The target is a pilus assembly protein N-terminal domain-containing protein from Hyalangium.

Target sequence: MKKLIRSTLLAVSLFSVPVFAEENAKPAPEAKVETVTVRAGNSKSLNVPGLTKLALGNVEFAEVSTPGGNLIRIEGLKAGETTLLVWTGSGKRKEYRIVVQP

Starting nanobody, numbered sequentially along the chain: EVQLLESGGGLVQPGGSLRLSCAASGRTIGLLKMAWFRQAPGKERELVSEINKYGNAKYADSVKGRFTISRDNSKNTLYLQMNSLKPEDTAVYYCNAEYRDGGIFDFYWGQGTLVTVSS

Modelled complex:
């Protein structure tokens, strides 16, 4: 297992961005939504140390799997866009815009 | 909420065997994808083996033919049988579980059990 996963997430949690919210409450808005682009039929991976939860908005356009426990593999199924929400042990939530190209 | 508790680690000589156990509570393991990871001193945590909710298993190349993942749903317990152990298998072994409901995934980790392979 990559050391970065637990240590990095704990360090990020020290910034205390979600100081106003418990688990399941929305934290303060992130300044920027990161975009992940993938062609239909292809995959792209995100490394998310300390991953505790994820939610994919529309399963019609993309499929998600976790081949390494802390890796999120995003497979493009159909051209379109959806969102991926990711939570870590610190309670921090990050939003990704998933763009699937033909 | 799922809790995972590993056991069965210890000191063993090269060529020996150990069986690790991971007792789960909070949810039946028949609904989970479960896995064993390990982390050696100074190295990144790596996937050792996983078994999906249908019973299909996968293994890292370094352990194929030597390690067997299995589970007993009646005991809510995941196992890792480790045979022909080598010094390079020395690591803290972690149990991992994933629950999936549609597009929503929840992930759980145990605290780990230490395996030392040394002459």
């Amino acid at each position: 297992m990559k050391k970065l996963i637990r240590s990095t997430l704990l360090a990020v949690s020290l910034f205390s961005v979600p100081v106003f919210a418990e688990e399941n409450a929305k934290p303060a808005p992130e300044a920027k939504v990161e975009t992940v682009t993938v062609r239909a039929g292809n995959s792209k991976s995100l490394n998310v140390p300390g991953l505790t939860k994820l939610a994919l908005g529309n399963v019609e356009f993309a499929e998600v799997s976790t081949p390494g426990g802390n890796l999120i593999r995003i497979e493009g199924l159909k051209a379109g866009e959806t969102t991926l929400l990711v939570w870590t042990g610190s309670g921090k939530r990050k939003e990704y815009r998933i763009v699937v190209q033909p | 909420e799922v809790q995972l508790l590993e056991s069965g680690g210890g000191l063993v000589q090269p060529g020996g065997s150990l069986r690790l156990s991971c007792a789960a509570s909070g949810r039946t393991i028949g609904l989970l994808k479960m896995a064993w990871f390990r982390q050696a001193p100074g190295k990144e945590r790596e996937l050792v083996s996983e078994i999906n909710k249908y019973g299909n298993a996968k293994y890292a190349d370094s352990v194929k033919g030597r390690f067997t993942i299995s589970r007993d749903n009646s005991k809510n317990t995941l196992y890792l049988q480790m045979n022909s152990l080598k010094p390079e298998d020395t690591a803290v072994y972690y149990c991992n579980a994933e629950y999936r409901d549609g597009g929503i995934f929840d992930f759980y980790w145990g605290q780990g059990t230490l395996v030392t392979v040394s002459s």

All structures and binding outcomes here are computed, and none is measured.

What does Gly102→Val, in the nanobody's CDR3, do to binding?

Prediction: Computed binding goes down sharply from the starting baseline. Gly102 has no steady contact with the target, and the variant cannot be placed reliably, so contacts do not explain the drop.

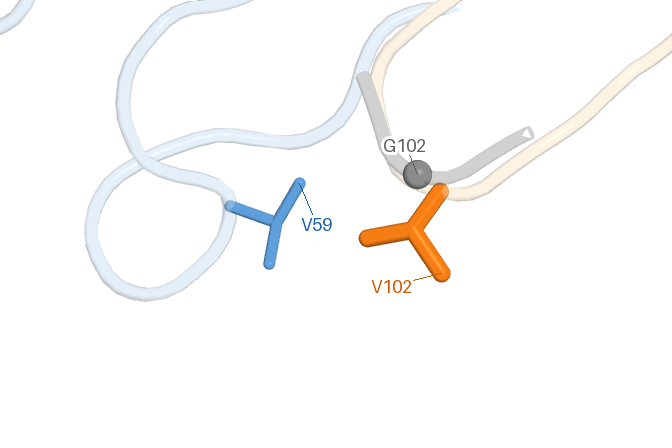
Gly102→Val near target Val59, with the old side chain gray, the new one orange and the target blue. Dashes in these pictures mark polar contacts in a single prediction; some don't hold up in repeat predictions, and the text doesn't count them.

How does the CDR3 combination Glu98→Gln, Asp106→His and Phe107→Leu fare?

Prediction: It is predicted to bind far worse, with no dependable pose. In the baseline, Glu98 hydrogen-bonds to target Thr66, Asp106 grazes the target, and Phe107 lies against target Leu51 through Leu54 and Thr66. Any of the edits could be responsible.

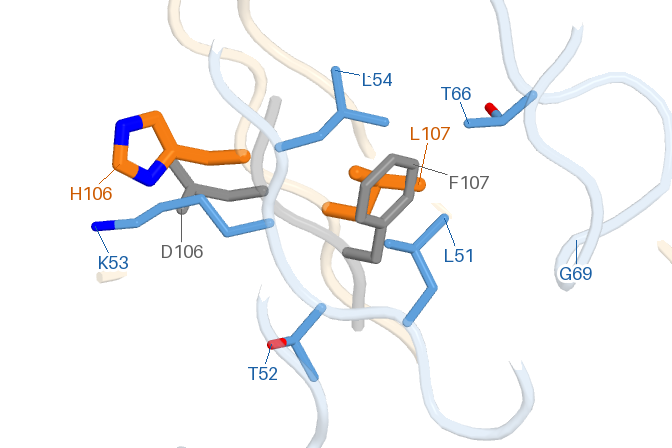
Phe107→Leu and Asp106→His beside target Leu51 through Leu54 and Thr66.

What follows from Ile104→Ala, Phe105→Ser and Phe107→Tyr?

Prediction: The variant underperforms badly in silico, and its placement is uncertain. Baseline Ile104 rests on target Ala55, and Phe105 on target Leu54 and Val64. Shrinking both may sacrifice hydrophobic contact, though the hydroxyl added at 107 could also matter.

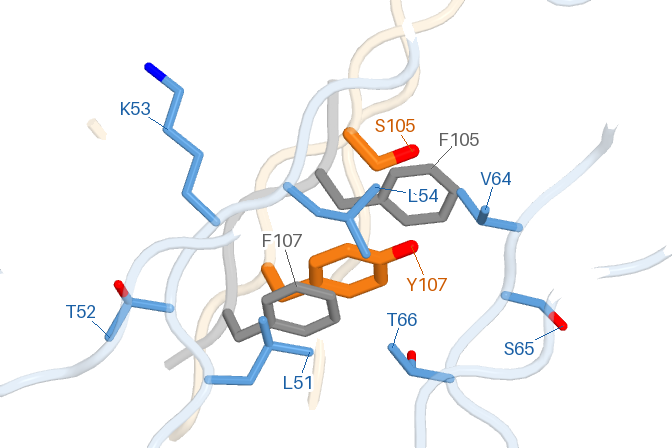
Phe107→Tyr and Phe105→Ser with target Leu51, Leu54 and Val64.

What about Ile104→Gln alone?

Prediction: It is predicted to weaken binding. No clear pose emerges, but a polar amide plausibly suits the methyl group of target Ala55 less well than isoleucine does.

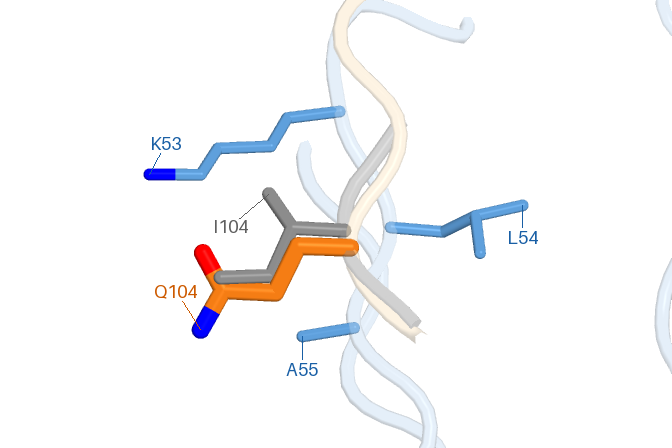
Ile104→Gln beside target Lys53, Leu54 and Ala55.

How does Lys33→Arg in CDR1 perform with Phe105→Ile and Phe107→Ile?

Prediction: This variant is predicted to bind better and becomes the baseline. Ile105 and Ile107 keep the backbone hydrogen bonds to target Leu54 and Thr52, respectively. Ile105 still meets target Leu54 and Val64, while Ile107 narrows its reach to target Leu51 and Thr52. Beta-branched isoleucine favors an extended backbone, which may suit pairing with this target strand, although no edit is isolated.

Arg33 loses lysine's hydrogen bond to the target Thr66 backbone, and binder Phe37 leaves target Gly69. Binder Asp106 gains a salt bridge to target Lys53, and binder Arg100 trades its salt bridge with target Glu63 for a hydrogen bond to the target Val64 backbone.

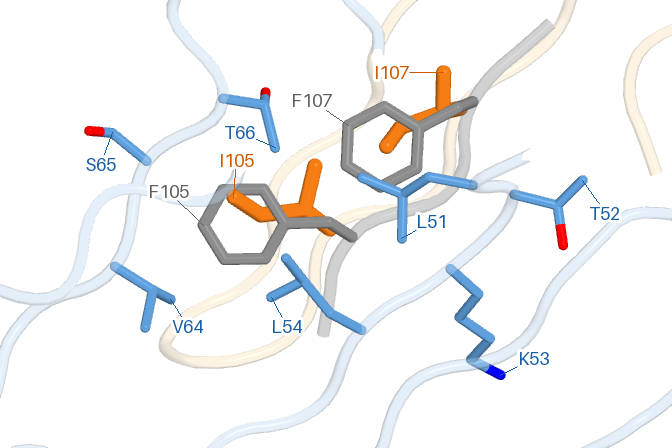
Phe107→Ile and Phe105→Ile with target Leu51, Thr52, Leu54 and Val64.

What happens with Glu98→Asp, Asp106→Glu and Ile107→Glu?

Prediction: Computed binding falls steeply, leaving no trustworthy pose. The shorter Asp98 may not reach target Thr66, and Glu107 would bring charge beside hydrophobic target Leu51. These effects cannot be separated from lengthening the acid that pairs with target Lys53.

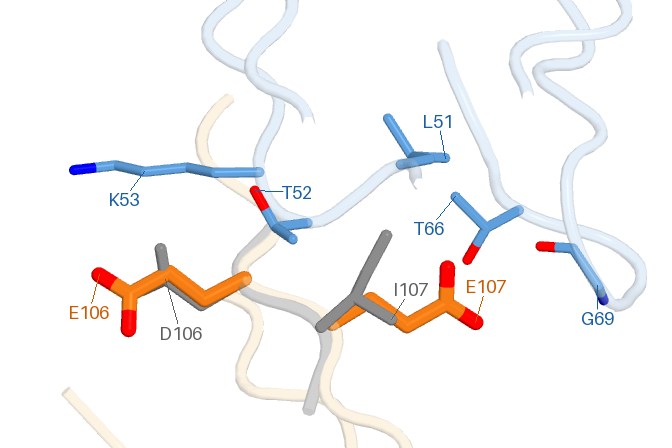
Ile107→Glu and Asp106→Glu near target Leu51, Thr52 and Lys53.

What does Ile105→Glu do by itself?

Prediction: It is predicted to weaken binding greatly. The complex is unresolved, but burying a carboxylate where isoleucine meets target Leu54 and Val64 is probably costly.

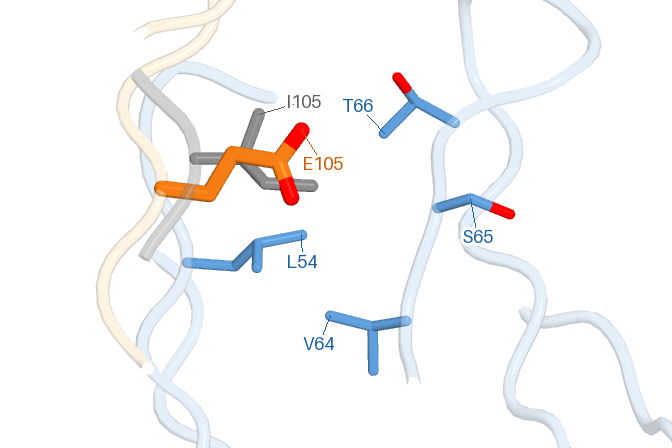
Ile105→Glu with target Leu54 and Val64.

How do Arg100→Tyr, Ile104→His and Ile107→Leu compare with the baseline?

Prediction: They underperform by a wide margin in silico, without a settled pose. They may disturb the hydrogen bond from Arg100 to target Val64, or the isoleucines' fit against target Ala55, Leu51 and Thr52.

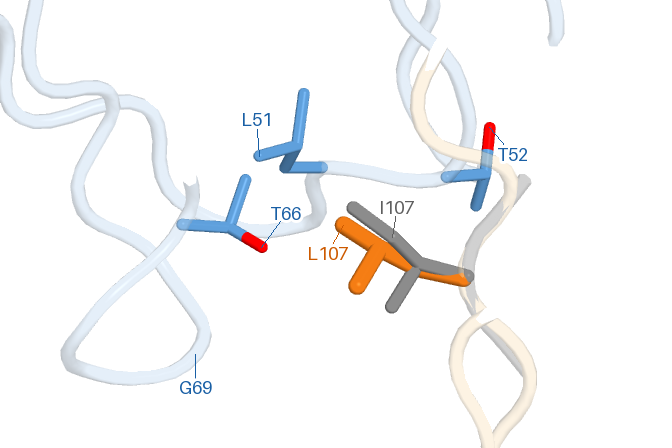
Ile107→Leu, laid onto the baseline's pose, near target Leu51 and Thr52.

What is the effect of Ile105→Leu, Asp106→Phe and Ile107→Thr?

Prediction: The variant is predicted to bind much worse and has no reliable placement. Phenylalanine cannot keep the salt bridge to target Lys53, and threonine offers target Leu51 less nonpolar surface. Either may contribute, as may the altered shape at 105.

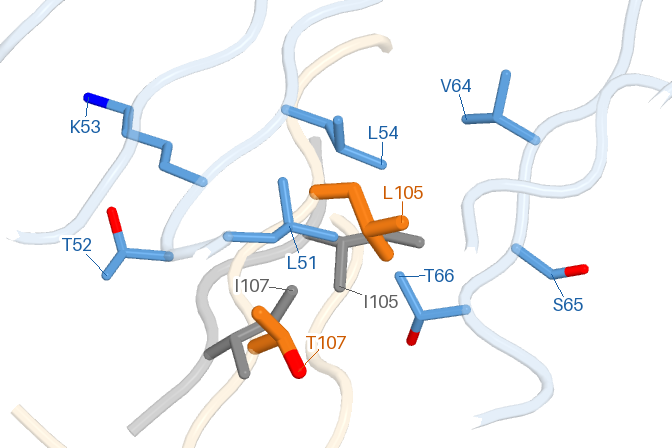
Ile105→Leu and Ile107→Thr with target Leu51, Thr52, Leu54 and Val64.

How does binding respond to Glu98→Gln, Gly102→Leu and Ile105→Val?

Prediction: Computed binding goes far down. Gln98 hydrogen-bonds to both the side chain and backbone of target Thr66, Leu102 brushes target Leu56 and Val59, and binder Trp109 gains contact with target Gly69. The smaller Val105 keeps target Leu54 but loses Val64, which may outweigh those gains.

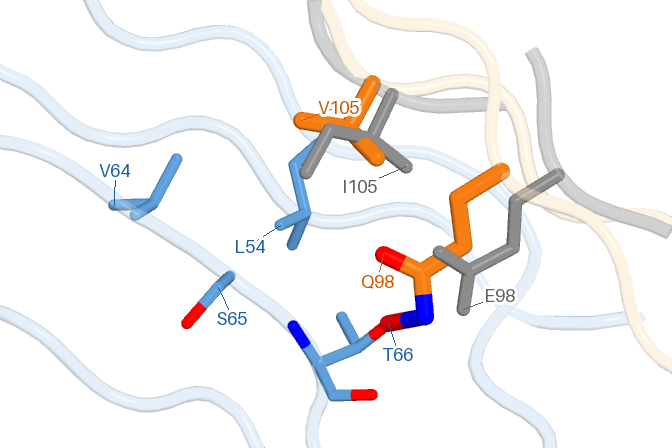
Ile105→Val and Glu98→Gln with target Leu54, Val64 and Thr66.

What comes of Gly102→Pro, Ile105→Leu and Asp106→Glu?

Prediction: Together they are predicted to weaken binding severely. Pro102 only skims target Val59, Leu105 exchanges target Val64 for Thr66, and Glu106 lies against target Lys53, keeping the salt bridge. Binder Ile107 gains target Thr66, but binder Arg100 and Ile104 lose target Val64 and Ala55, respectively. The loop may therefore sit less well.

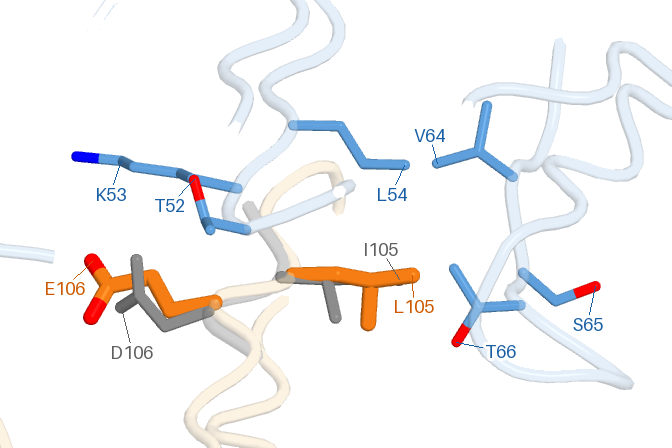
Ile105→Leu and Asp106→Glu with target Lys53, Leu54, Val64 and Thr66.

How do Gly103→Val, Ile104→Trp and Ile105→Trp fare?

Prediction: They underperform heavily in silico, and no convincing pose appears. Baseline Gly103 and Ile105 form backbone hydrogen bonds with target Leu56 and Leu54. So much added bulk may obstruct that close pairing.

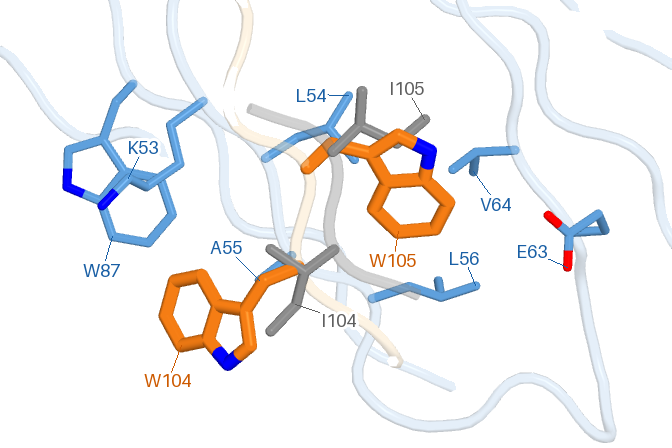
Ile105→Trp and Ile104→Trp near target Leu54, Ala55, Leu56 and Val64.

What does Ile107→Tyr do alone?

Prediction: The variant is predicted to bind far worse, with its position in doubt. Phenylalanine fits beside target Leu51 and Thr52 in the starting design, so the hydroxyl or the changed surroundings may matter more than the ring itself.

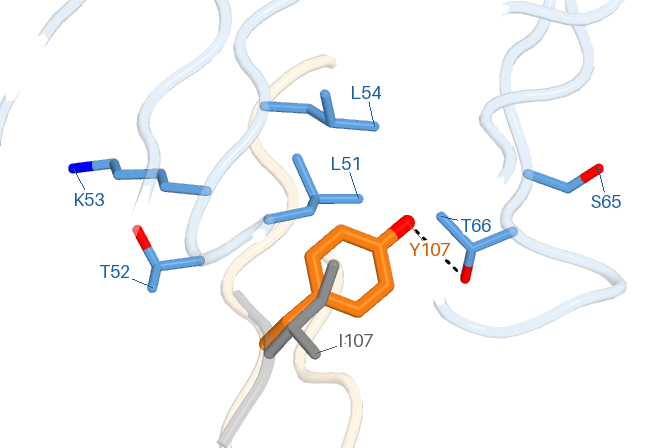
Ile107→Tyr near target Leu51, Thr52 and Thr66.

What results from Thr28→Ser in CDR1, together with Gly102→Val and Asp106→Glu?

Prediction: Computed binding goes up, and all three edits enter the baseline. Val102 settles against target Val59, which glycine only brushes. Glu106 rests on target Lys53 without the earlier salt bridge, and position 28 still has no steady contact. Binder Ile105, Ile107 and Trp109 gain target Ser65, Thr66 and Gly69, respectively.

The added packing may explain the gain. Since Gly102→Val alone does poorly in the starting design, its effect appears to depend on the surrounding sequence.

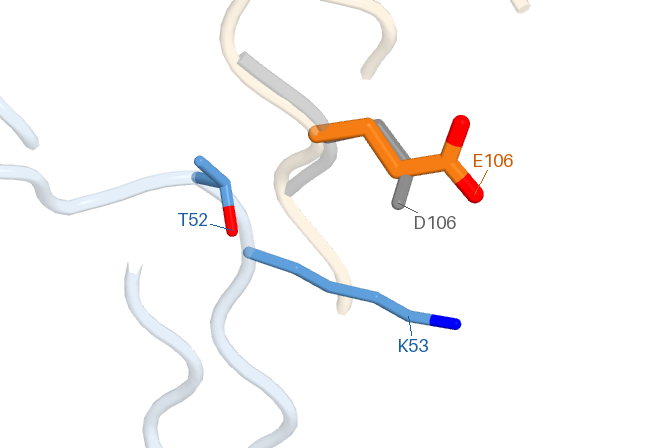
Asp106→Glu beside target Thr52 and Lys53.

How does Gly103→Gln compare?

Prediction: It is predicted to bind worse. Gln103 keeps the backbone pairing with target Leu56 and adds hydrogen bonds to the backbones of target Leu56 and Gly57, but binder Ile105 loses target Ser65. The new bonds may not repay the cost of desolvating an amide or replacing a flexible glycine.

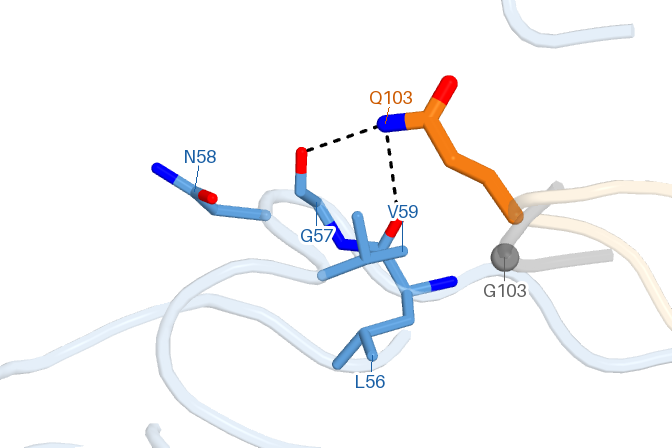
Gly103→Gln beside target Leu56 through Val59.

What about Glu98→Tyr, Gly103→Leu and Ile105→Phe?

Prediction: Computed binding drops sharply, and the pose is uncertain. Phe105 is accommodated in the starting design, so suspicion falls more on replacing the glutamate that bonds to target Thr66, or on crowding target Leu56. Neither cause is isolated.

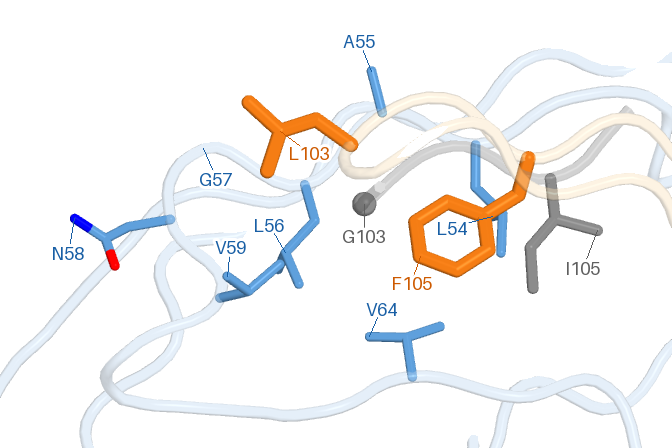
Ile105→Phe and Gly103→Leu with target Leu54, Leu56 and Val64.

What does Asp101→Arg in CDR3 do?

Prediction: It is predicted to strengthen binding and is kept. Neither residue touches the target steadily, and binder Ile107 loses target Thr66, so contacts do not explain the benefit of this charge reversal.

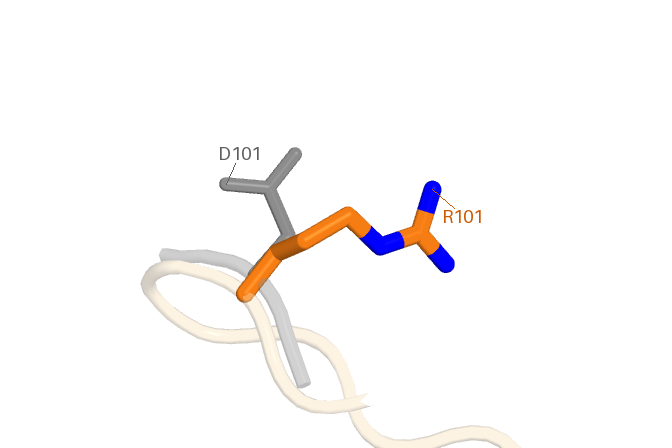
Asp101→Arg, with no target residue close enough to draw.

The best design overall carries Thr28→Ser, Lys33→Arg, Asp101→Arg, Gly102→Val, Phe105→Ile, Asp106→Glu and Phe107→Ile. It is predicted to bind far better than the start, with a confidently modelled interface.

Final sequence: EVQLLESGGGLVQPGGSLRLSCAASGRSIGLLRMAWFRQAPGKERELVSEINKYGNAKYADSVKGRFTISRDNSKNTLYLQMNSLKPEDTAVYYCNAEYRRVGIIEIYWGQGTLVTVSS

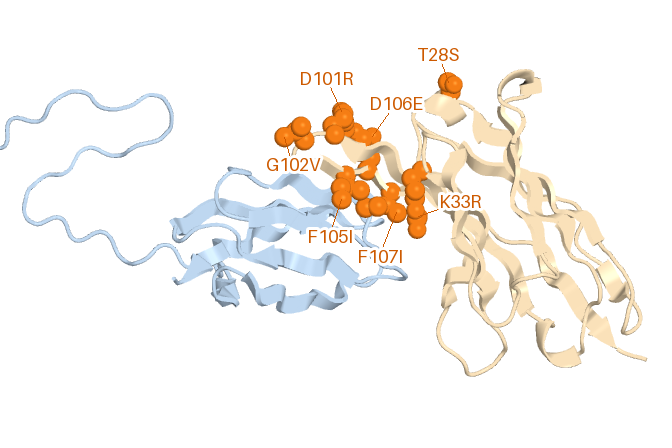
The final complex, with the target pale blue, the binder pale orange and the changed side chains as orange spheres.

The predictions favor a CDR3 that runs along the target's strand, with binder positions 103, 105 and 107 forming backbone hydrogen bonds to target Leu56, Leu54 and Thr52. They prefer glycine at 103 and isoleucine at 104, 105 and 107, covering target Ala55, Leu54 with Val64, and Leu51 with Thr52. Around this core, binder Glu98 bonds to target Thr66, while binder Val102, Glu106 and framework Phe37 meet target Val59, Lys53 and Gly68. Arginine is favored over aspartate at 101.

The predictions argue against glutamate at 105, tyrosine at 107 and glutamine at 103 or 104. Less certainly, because those edits come in groups, they also disfavor tryptophans at 104 and 105, and side chains at 105 that give up contact with target Val64.